# Changes to a nanobody designed against glucosamine kinase

The target was glucosamine kinase from an unclassified Brenneria, possibly a single domain of it.

Target sequence: MKCVLKDMPIDADQPFDEARESGLCQQLWPGQSRFMIVTGGFTRVLYWHDGKLACRGGECFPIGNPASLSRLGLWAIQEMLQAVENIMPLSPLSESLFAHFNNSIEQVIDWSKQARPEDYTRQAKRLLARPYDVLSMQLLRRCAGELNELLSHPPVSRPDTVWLSGELAAACFPYLDPGGRAP

Starting nanobody, numbered sequentially rather than by an antibody scheme: QVQLVESGGGLVQAGGSLRLSCAASGRTFSLLSMGWFRQAPGKERDIVAAINAEDGYTYYADSVKGRFTISRDNAKNTVYLQMNSLKPEDTAVYYCNAPPVSTSISLLPYSWGQGTQVTVSS

Predicted structure:
């Protein structure tokens, strides 16, 4: 199965909306099939087929929602906090994240008690602005691993191509299985 | 659309130097974070050096620290990799890559180019 990056008008920073997203698919691809992973704050696997849209993923952060900006942001905060607590050198990304909380562990903890998936997505966007930071590369490889897992469960029809969309998919693409794997 | 073209590879004796170039087309070059990767036969593609657009931070793999230098010339839309004190284990195809920032320039089909061959003889 071949992975292709596509710019699609589905906003994965919002939760799945079946009526809206089905309507978009009908407008864009009438009478066609599309296998898609739309990455963002609520990453989801979509299969448009026979005028119907099937969806999985994008729910139950932090336990679920694999390959998402919300999960990536959670990981970034966790790694930054561990480095601070262990008195380790901080990467430029980690310094920027900690400075956002006034260099205070207590403020990170207090913030986390009320933090929503969107709050973690905002932190992940800071990571994407520094894609070659040591921490960024570590976590984008981990995220690509989750994308590879999602890709291992195709529809029964076994489509030839999967469309990947969103800045997270694009940032992970170099780390997908060998050479940005294309079938 | 932004396209990246690698050049400057060749055959060189151990201890020698090469300078690789990665030329970008398009008006948004100064917004691109750029990385050099390499792939030797039978091995995975690994990052070698990179420069982040956001803050100018440079990254080097441990195997090349002190020998390789990444630099950027925005007037020429080019990122360079100066490779000094080359060793036979530096032999690989070298690729440049610009992963997306939060802009529309990054949503085109994203694939590795042909790269530029560097061969270091002992």
């Amino acid at each position: 199965m071949k992975c292709v990056l596509k710019d699609m008008p589905i906003d994965a920073d919002q939760p799945f909306d079946e009526a809206r997203e089905s309507g978009l698919c009908q407008q864009l691809w009438p009478g066609q099939s599309r296998f898609m992973i739309v990455t963002g704050g609520f990453t989801r696997v979509l299969y448009w087929h026979d005028g119907k849209l099937a969806c999985r993923g994008g729910e139950c952060f932090p336990i679920g929602n694999p390959a998402s900006l919300s999960r990536l942001g959670l990981w970034a905060i966790q790694e930054m906090l561990q480095a601070v607590e262990n008195i380790m050198p901080l990467s430029p990304l980690s310094e920027s994240l900690f400075a956002h909380f006034n260099n205070s562990i207590e403020q990170v903890i207090d913030w986390s008690k009320q933090a929503r998936p969107e709050d973690y997505t905002r932190q992940a966007k800071r990571l994407l602005a520094r894609p070659y930071d040591v921490l960024s590369m570590q976590l984008l490889r981990r995220c690509a691993g989750e994308l590879n897992e999602l890709l291992s469960h195709p529809p029964v029809s076994r489509p030839d191509t999967v469309w990947l969309s969103g800045e997270l998919a694009a940032a992970c693409f170099p780390y997908l299985d060998p050479g940005g794997r294309a079938p | 659309q932004v396209q990246l073209v690698e050049s400057g590879g060749g055959l060189v004796q151990a201890g020698g130097s090469l300078r690789l170039s990665c030329a970008a087309s398009g008006r948004t070059f100064s917004l691109l974070s750029m990385g050099w990767f390499r792939q030797a036969p039978g091995k995975e593609r690994d990052i070698v050096a990179a420069i982040n657009a956001e803050d100018g931070y440079t990254y080097y793999a441990d195997s090349v620290k002190g020998r390789f230098t990444i630099s950027r010339d925005n007037a020429k839309n080019t990122v360079y990799l100066q490779m000094n004190s080359l060793k036979p284990e530096d032999t690989a195809v070298y690729y440049c890559n610009a992963p997306p920032v939060s802009t529309s320039i990054s949503l085109l089909p994203y694939s590795w180019g042909q790269g530029t061959q560097v061969t270091v003889s002992s």

All structures and binding outcomes described here were computed, and none was measured.

1. The first mutant, Y59D, replaced a CDR2 tyrosine that rested against target V134 and M137. Predicted binding was greatly reduced relative to the starting design. The nanobody could no longer be placed reliably on the target, probably because a short, charged side chain made a poor cover for two hydrophobic residues.

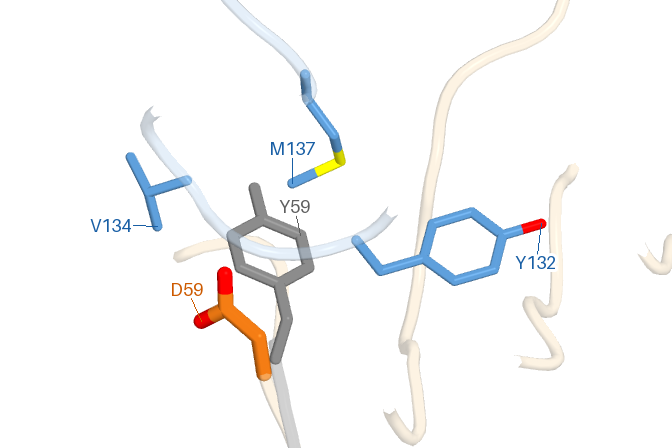
Y59D laid onto the earlier design's pose, with the old side chain in gray, the new one in orange and target Y132, V134 and M137 in blue. Here and below, any dashes link polar atoms that lie close in one sampled model; the text goes by what most predictions agree on, which may be fewer bonds.

2. M34Y/G35W/S102R changed two CDR1 residues that grazed target Y132 and a CDR3 serine at the edge of target E167. The calculation strongly disfavored it and gave no dependable complex. The two new rings may have crowded the space around target Y132, although no single change could be blamed.

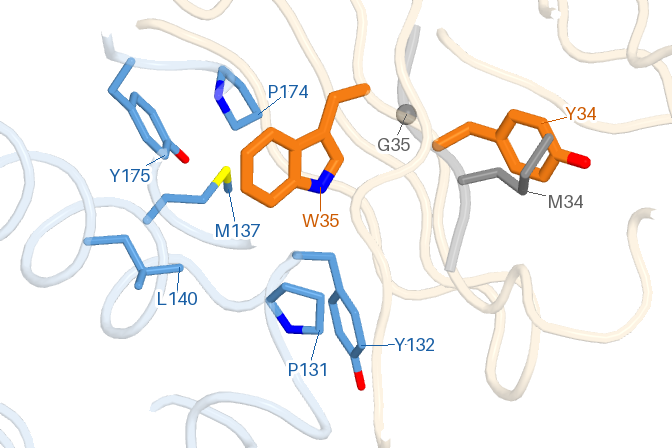
G35W and M34Y, with target P131, Y132, M137, L140, P174 and Y175.

3. In E54W/P99I, the original CDR2 glutamate lay along target A129 and R130, and the CDR3 proline against target P131 and Y132. The predicted effect was strongly negative, and the binding geometry became uncertain. Losing an acid beside an arginine could have contributed, as could losing a proline that stiffened the loop.

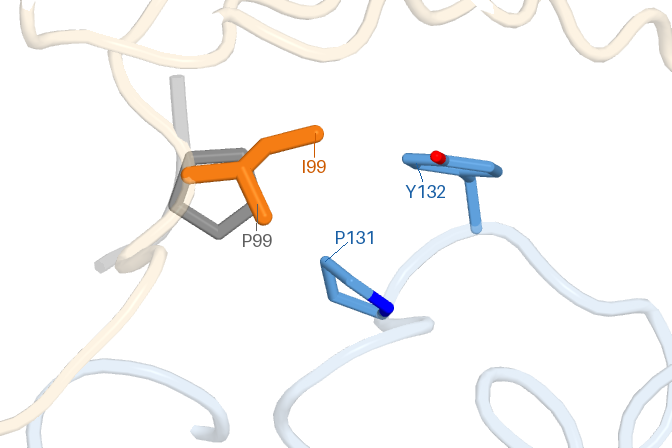
P99I, with target P131 and Y132.

4. Y59W put a larger aromatic ring where the tyrosine met target V134 and M137. It was expected to reduce affinity, though less severely than aspartate. No trustworthy pose emerged, but the result suggested that this site needed a particular shape as well as a nonpolar surface.

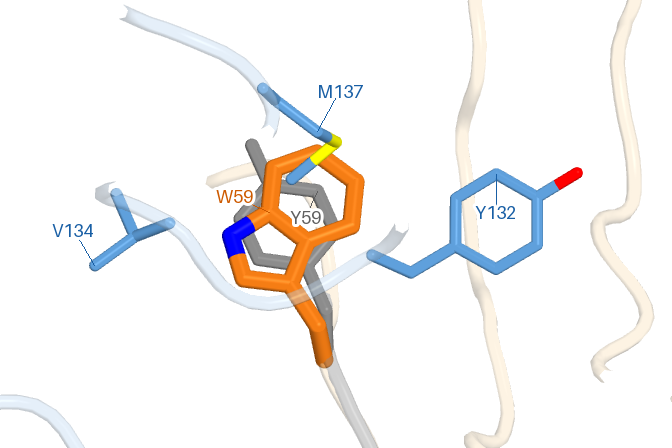
Y59W, with target Y132, V134 and M137.

5. P100T replaced the CDR3 proline that sat on target A170. Predicted binding improved, and this mutant became the best design so far. The threonine only brushed target L128, E167 and A170, and binder F37 lost its packing against target Y132, so the contacts did not explain the gain. Releasing the proline's backbone constraint may have helped the loop settle.

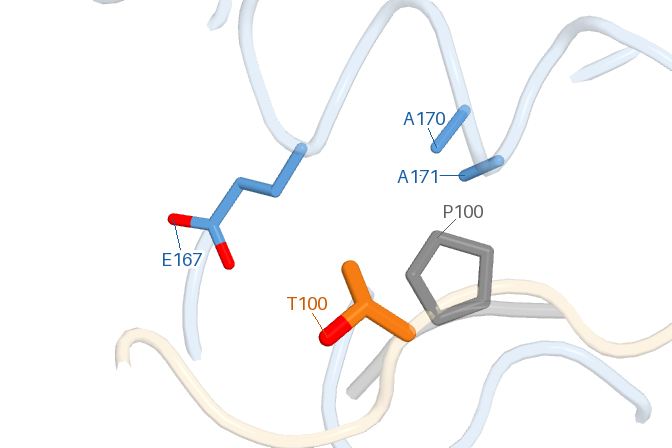
P100T, with target E167, A170 and A171.

6. N52G/N97K was made on the P100T background. In CDR2, N52 had contacted target R130 and Y132 and hydrogen-bonded to the latter's backbone, while N97 in CDR3 lightly touched target Y132, F173 and P174. The pair was predicted to weaken binding sharply, and no reliable complex was found. Either removing the hydrogen bond or introducing a charge among nonpolar rings could have been responsible.

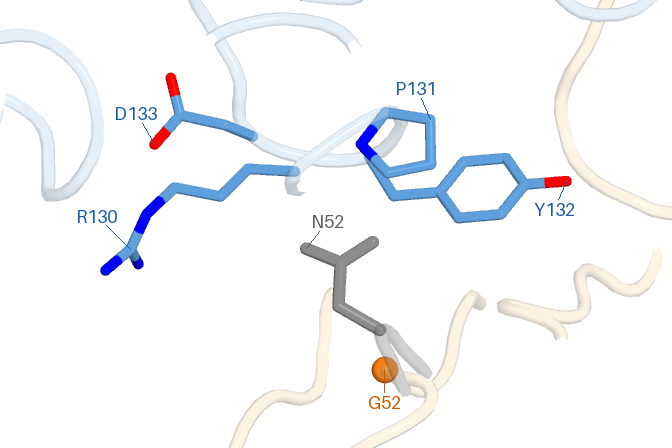
N52G laid onto the earlier design's pose, with target R130, P131, Y132 and D133.

7. S33W enlarged a CDR1 serine that fitted against target P131 and Y132. This change was strongly disfavored by the calculation. The model offered no convincing arrangement of the two proteins, most likely because an indole could not fit where the serine had approached so closely.

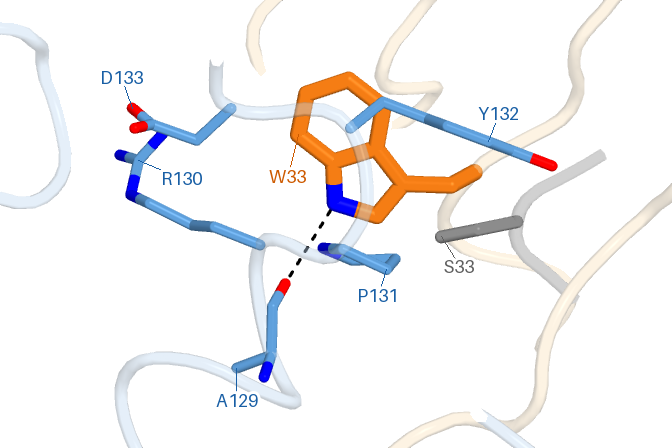
S33W, with target residues A129 through D133.

8. L107R/Y110S altered two CDR3 residues, the leucine in contact with target D7 and the tyrosine with target L5. Predicted binding was essentially unchanged, and the pair was not kept. R107 found no lasting partner despite the acidic target D7, S110 skimmed target L5 and F173, and binder I105 gained a contact with target G166. The original contacts may have been of little value, or their loss was offset.

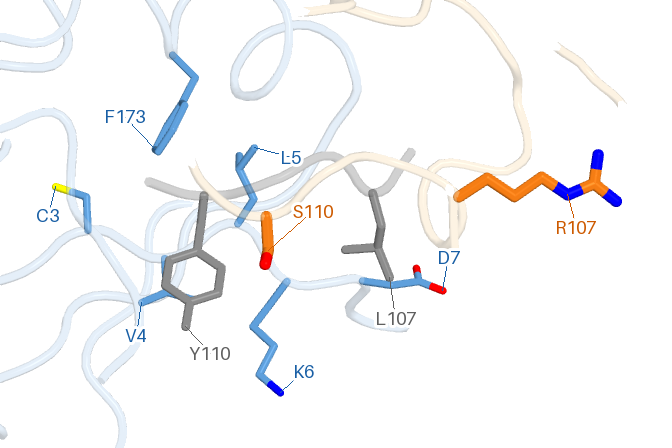
Y110S and L107R, with target residues C3 through D7 and F173.

9. Y59V placed a small, branched hydrophobic residue where the tyrosine covered target V134 and M137. The predicted effect was negative. Valine made only glancing contact with target Y132 and M137, although binder F37 regained its packing against target Y132. Together with aspartate and tryptophan, this suggested that tyrosine had the reach and shape the patch required.

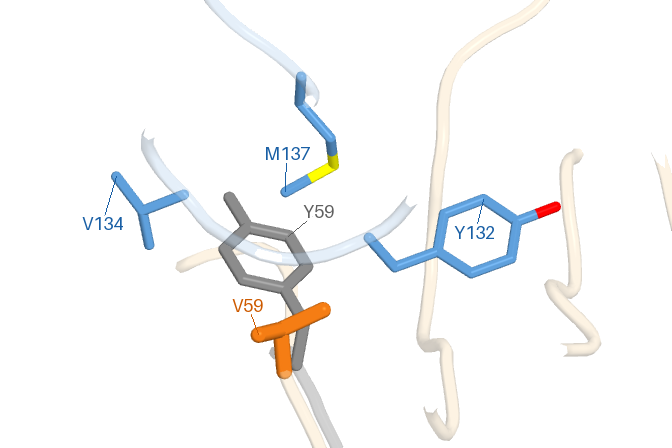
Y59V, with target Y132, V134 and M137.

10. D55V/T100Y replaced the CDR2 aspartate that formed a salt bridge with target R130 and the threonine lying loosely by target L128, E167 and A170. It was expected to reduce affinity greatly, and the pose was left unresolved. Valine could not supply the charge pairing and tyrosine may have been too bulky, but the two effects were not separated.

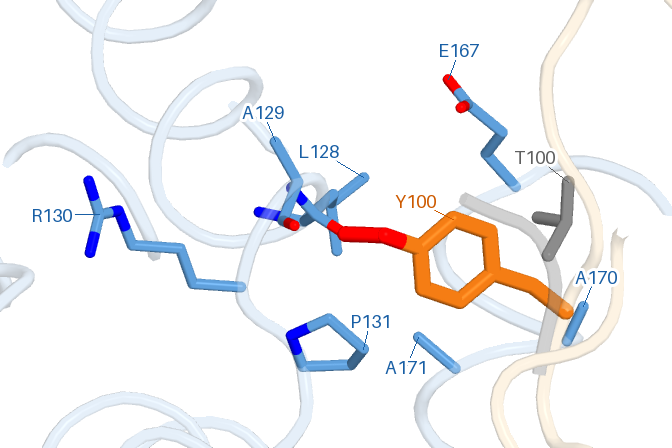
T100Y, with target residues L128 through P131, E167, A170 and A171.

11. G35D added a side chain to a glycine whose backbone hydrogen-bonded to target Y132 in the best design so far. Predicted binding fell steeply, with no well-defined complex. As with the earlier mutant containing G35W, the likely difficulty was a lack of room beside the target tyrosine, here compounded by the cost of burying a charge.

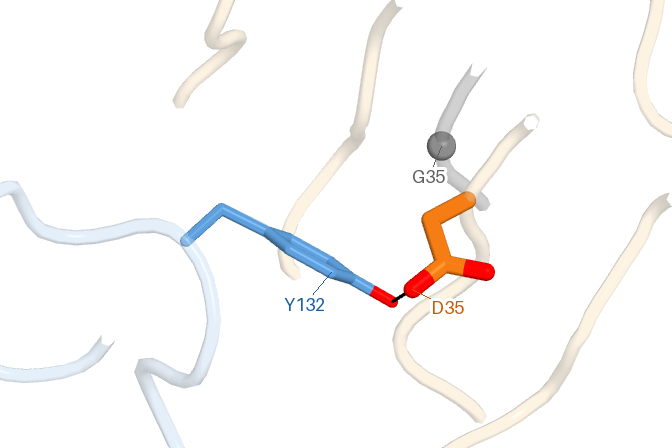
G35D, with target Y132.

12. P99S/T100I changed the proline that lay against target P131 and Y132 and the threonine that brushed target L128, E167 and A170. The calculation strongly disfavored the pair. S99 kept only a faint contact with the proline's partners, and I100 had no consistent one. New packing from binder F37 and a hydrogen bond from binder N97, both to target Y132, did not compensate. Both mutants lacking P99 had fared badly, which hinted that its rigid ring mattered, though neither isolated it.

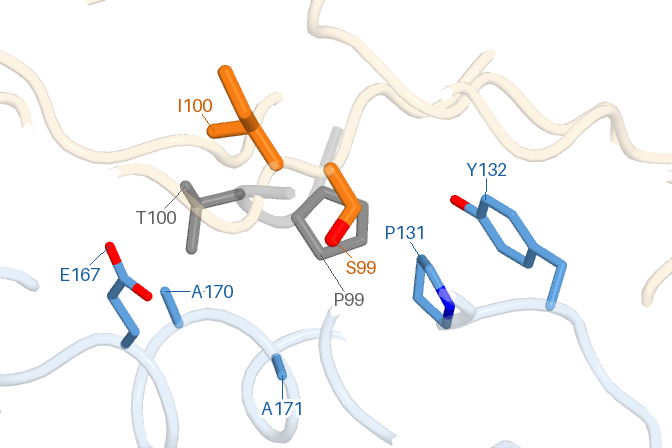
P99S and T100I, with target P131, Y132, E167, A170 and A171.

13. Y57W/S111Y enlarged a CDR2 tyrosine resting on target P92 and D133 and a CDR3 serine just reaching target F173 and A182. It was predicted to weaken binding. Yet W57 kept its partners and added target V134, Y111 settled against target F173, and binder F37 met target Y132. These contacts did not account for the loss, a reminder that a larger interface need not be a better one.

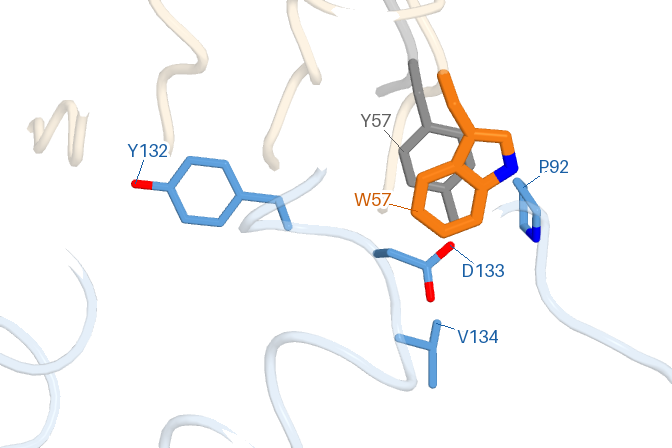
Y57W, with target P92, Y132, D133 and V134.

14. A50G/Y110S trimmed a CDR2 alanine that touched target Y132 and the tyrosine that lay on target L5. The predicted effect was positive, and both changes joined P100T in the best design so far. G50 and S110 only grazed target Y132 and F173, respectively, but binder Y59 now packed against target Y132. Removing the methyl group may have let those rings meet. Y110S had been neutral alongside L107R, which pointed toward A50G without proving it.

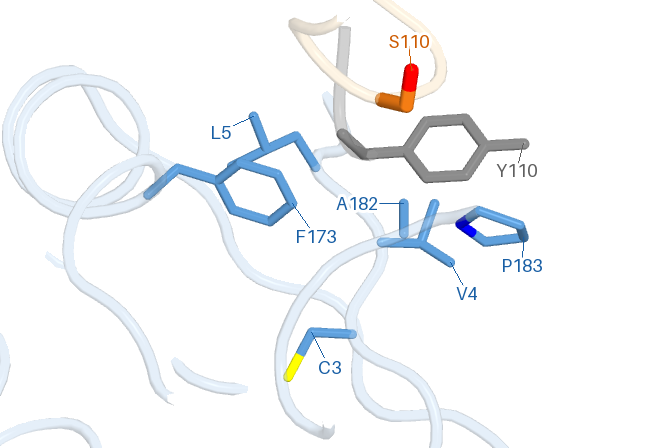
Y110S, with target C3, V4, L5, F173, A182 and P183.

15. N97F replaced the CDR3 asparagine, which at this stage made a backbone hydrogen bond to target Y132. The change was expected to enhance affinity and was carried forward. The phenyl ring lay against target F173 and P174, while binder I105 gained contacts with target L5, K6 and D7, and binder Y57 lost its contact with target D133. An aromatic residue probably suited this nonpolar patch better than asparagine or the lysine tried earlier.

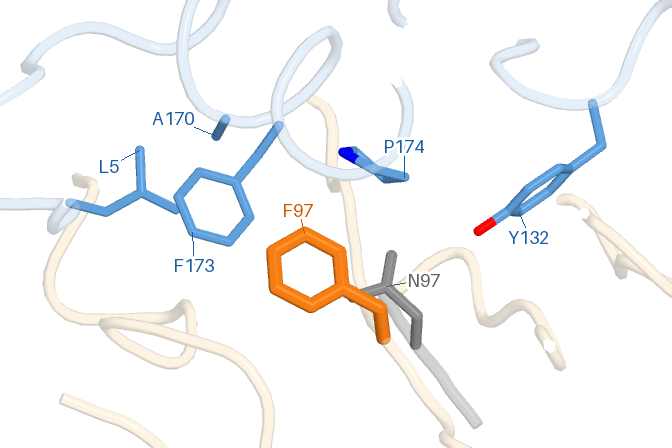
N97F, with target L5, Y132, A170, F173 and P174.

16. Y57H put a smaller, more polar ring in place of the tyrosine, which now contacted target P92 and Y132. Predicted binding stayed about level with the best design so far, and tyrosine was retained. Histidine still met target P92; elsewhere, binder F97 reached target L5 and binder I105 let go of target K6 and D7. A modest ring against the target proline seemed sufficient here.

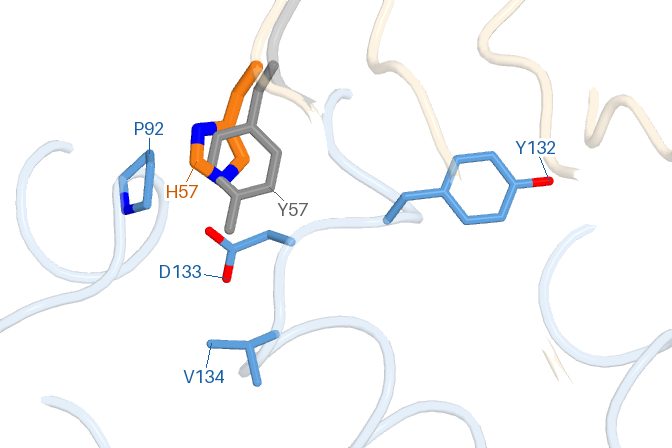
Y57H, with target P92, Y132, D133 and V134.

17. Y59H/S106G/S111A changed the tyrosine spanning target Y132, V134 and M137, along with two CDR3 serines in marginal contact, S106 with target D7 and S111 with target C3 and F173. Predicted binding was reduced. H59 kept target Y132 and M137 but not V134, and G106 and A111 had no stable partners. Binder P99 also lost target A171, and binder I105 lost target L5 and K6. The result fitted a preference for tyrosine at 59, although the CDR3 changes may have contributed.

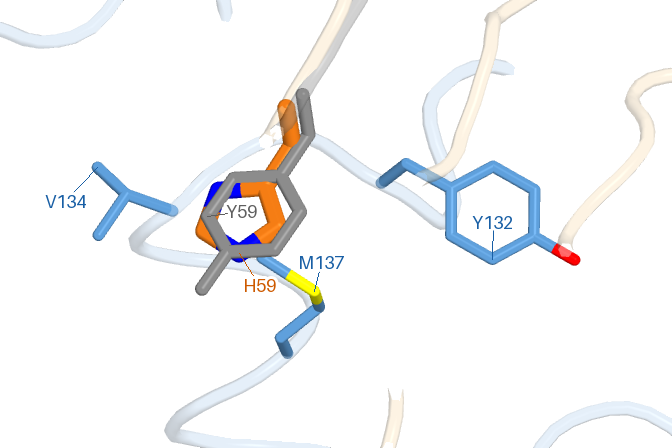
Y59H, with target Y132, V134 and M137.

18. M34I/S104H/I105N replaced a CDR1 methionine grazing target Y132, a CDR3 serine grazing target D7, and an isoleucine nestled against target L5, K6, D7 and S165. The calculation favored this mutant, and all three changes were kept. I34 still made only slight contact with target Y132, and neither H104 nor N105 engaged the target consistently. Binder F37 gained target Y175 and binder Y57 regained target D133, while binder Y59 lost target V134 and binder S110 lost a backbone hydrogen bond to target L5. The nanobody may have reseated slightly, but the contacts gave no clear explanation and singled out none of the changes.

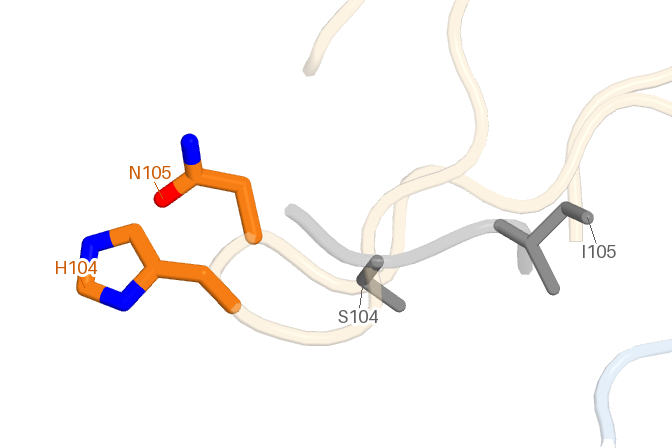
I105N and S104H, with the old binder laid onto the new pose and no target residue near enough to draw.

The best design overall was M34I/A50G/N97F/P100T/S104H/I105N/Y110S. Its interface was modelled with confidence, and its predicted binding was much better than that of the starting nanobody.

Final sequence: QVQLVESGGGLVQAGGSLRLSCAASGRTFSLLSIGWFRQAPGKERDIVAGINAEDGYTYYADSVKGRFTISRDNAKNTVYLQMNSLKPEDTAVYYCFAPTVSTHNSLLPSSWGQGTQVTVSS

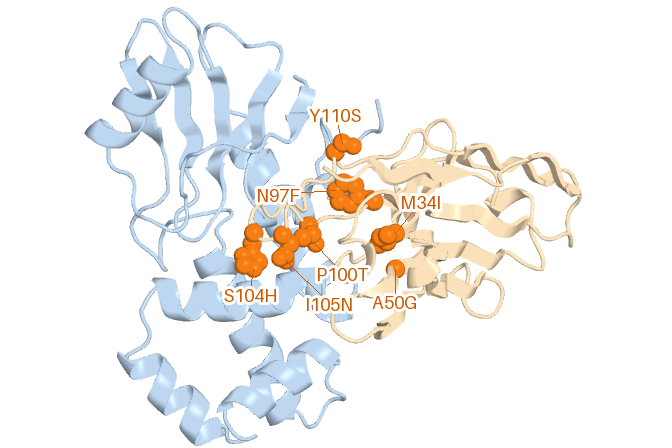
The whole final complex, with the target in pale blue, the binder in pale orange and the side chains that differ from the start as orange spheres.

The predictions favored a binder that enclosed target Y132 without crowding it. On the binder, this meant small residues at 33, 35 and 50, the N52 hydrogen bond to the target backbone, and nonpolar packing from F37, I47, Y59 and P99. Tyrosine at 59 outperformed every replacement tried, whereas position 57 accepted tyrosine or histidine. Target F173 and P174 formed a second patch, covered by binder F97 and W112. Binder acids D55 and D46 paired with target R130 and R141, respectively, although neither salt bridge was tested alone.

The clearest predicted gains, each from a single change, came from phenylalanine at binder position 97 and threonine at 100, while the large side chains at 105 and 110 appeared dispensable. The calculation disfavored bulk at 33 and charge at 35 or 59. It also disfavored the combinations that removed binder N52, D55 or P99 or put a larger residue at 100.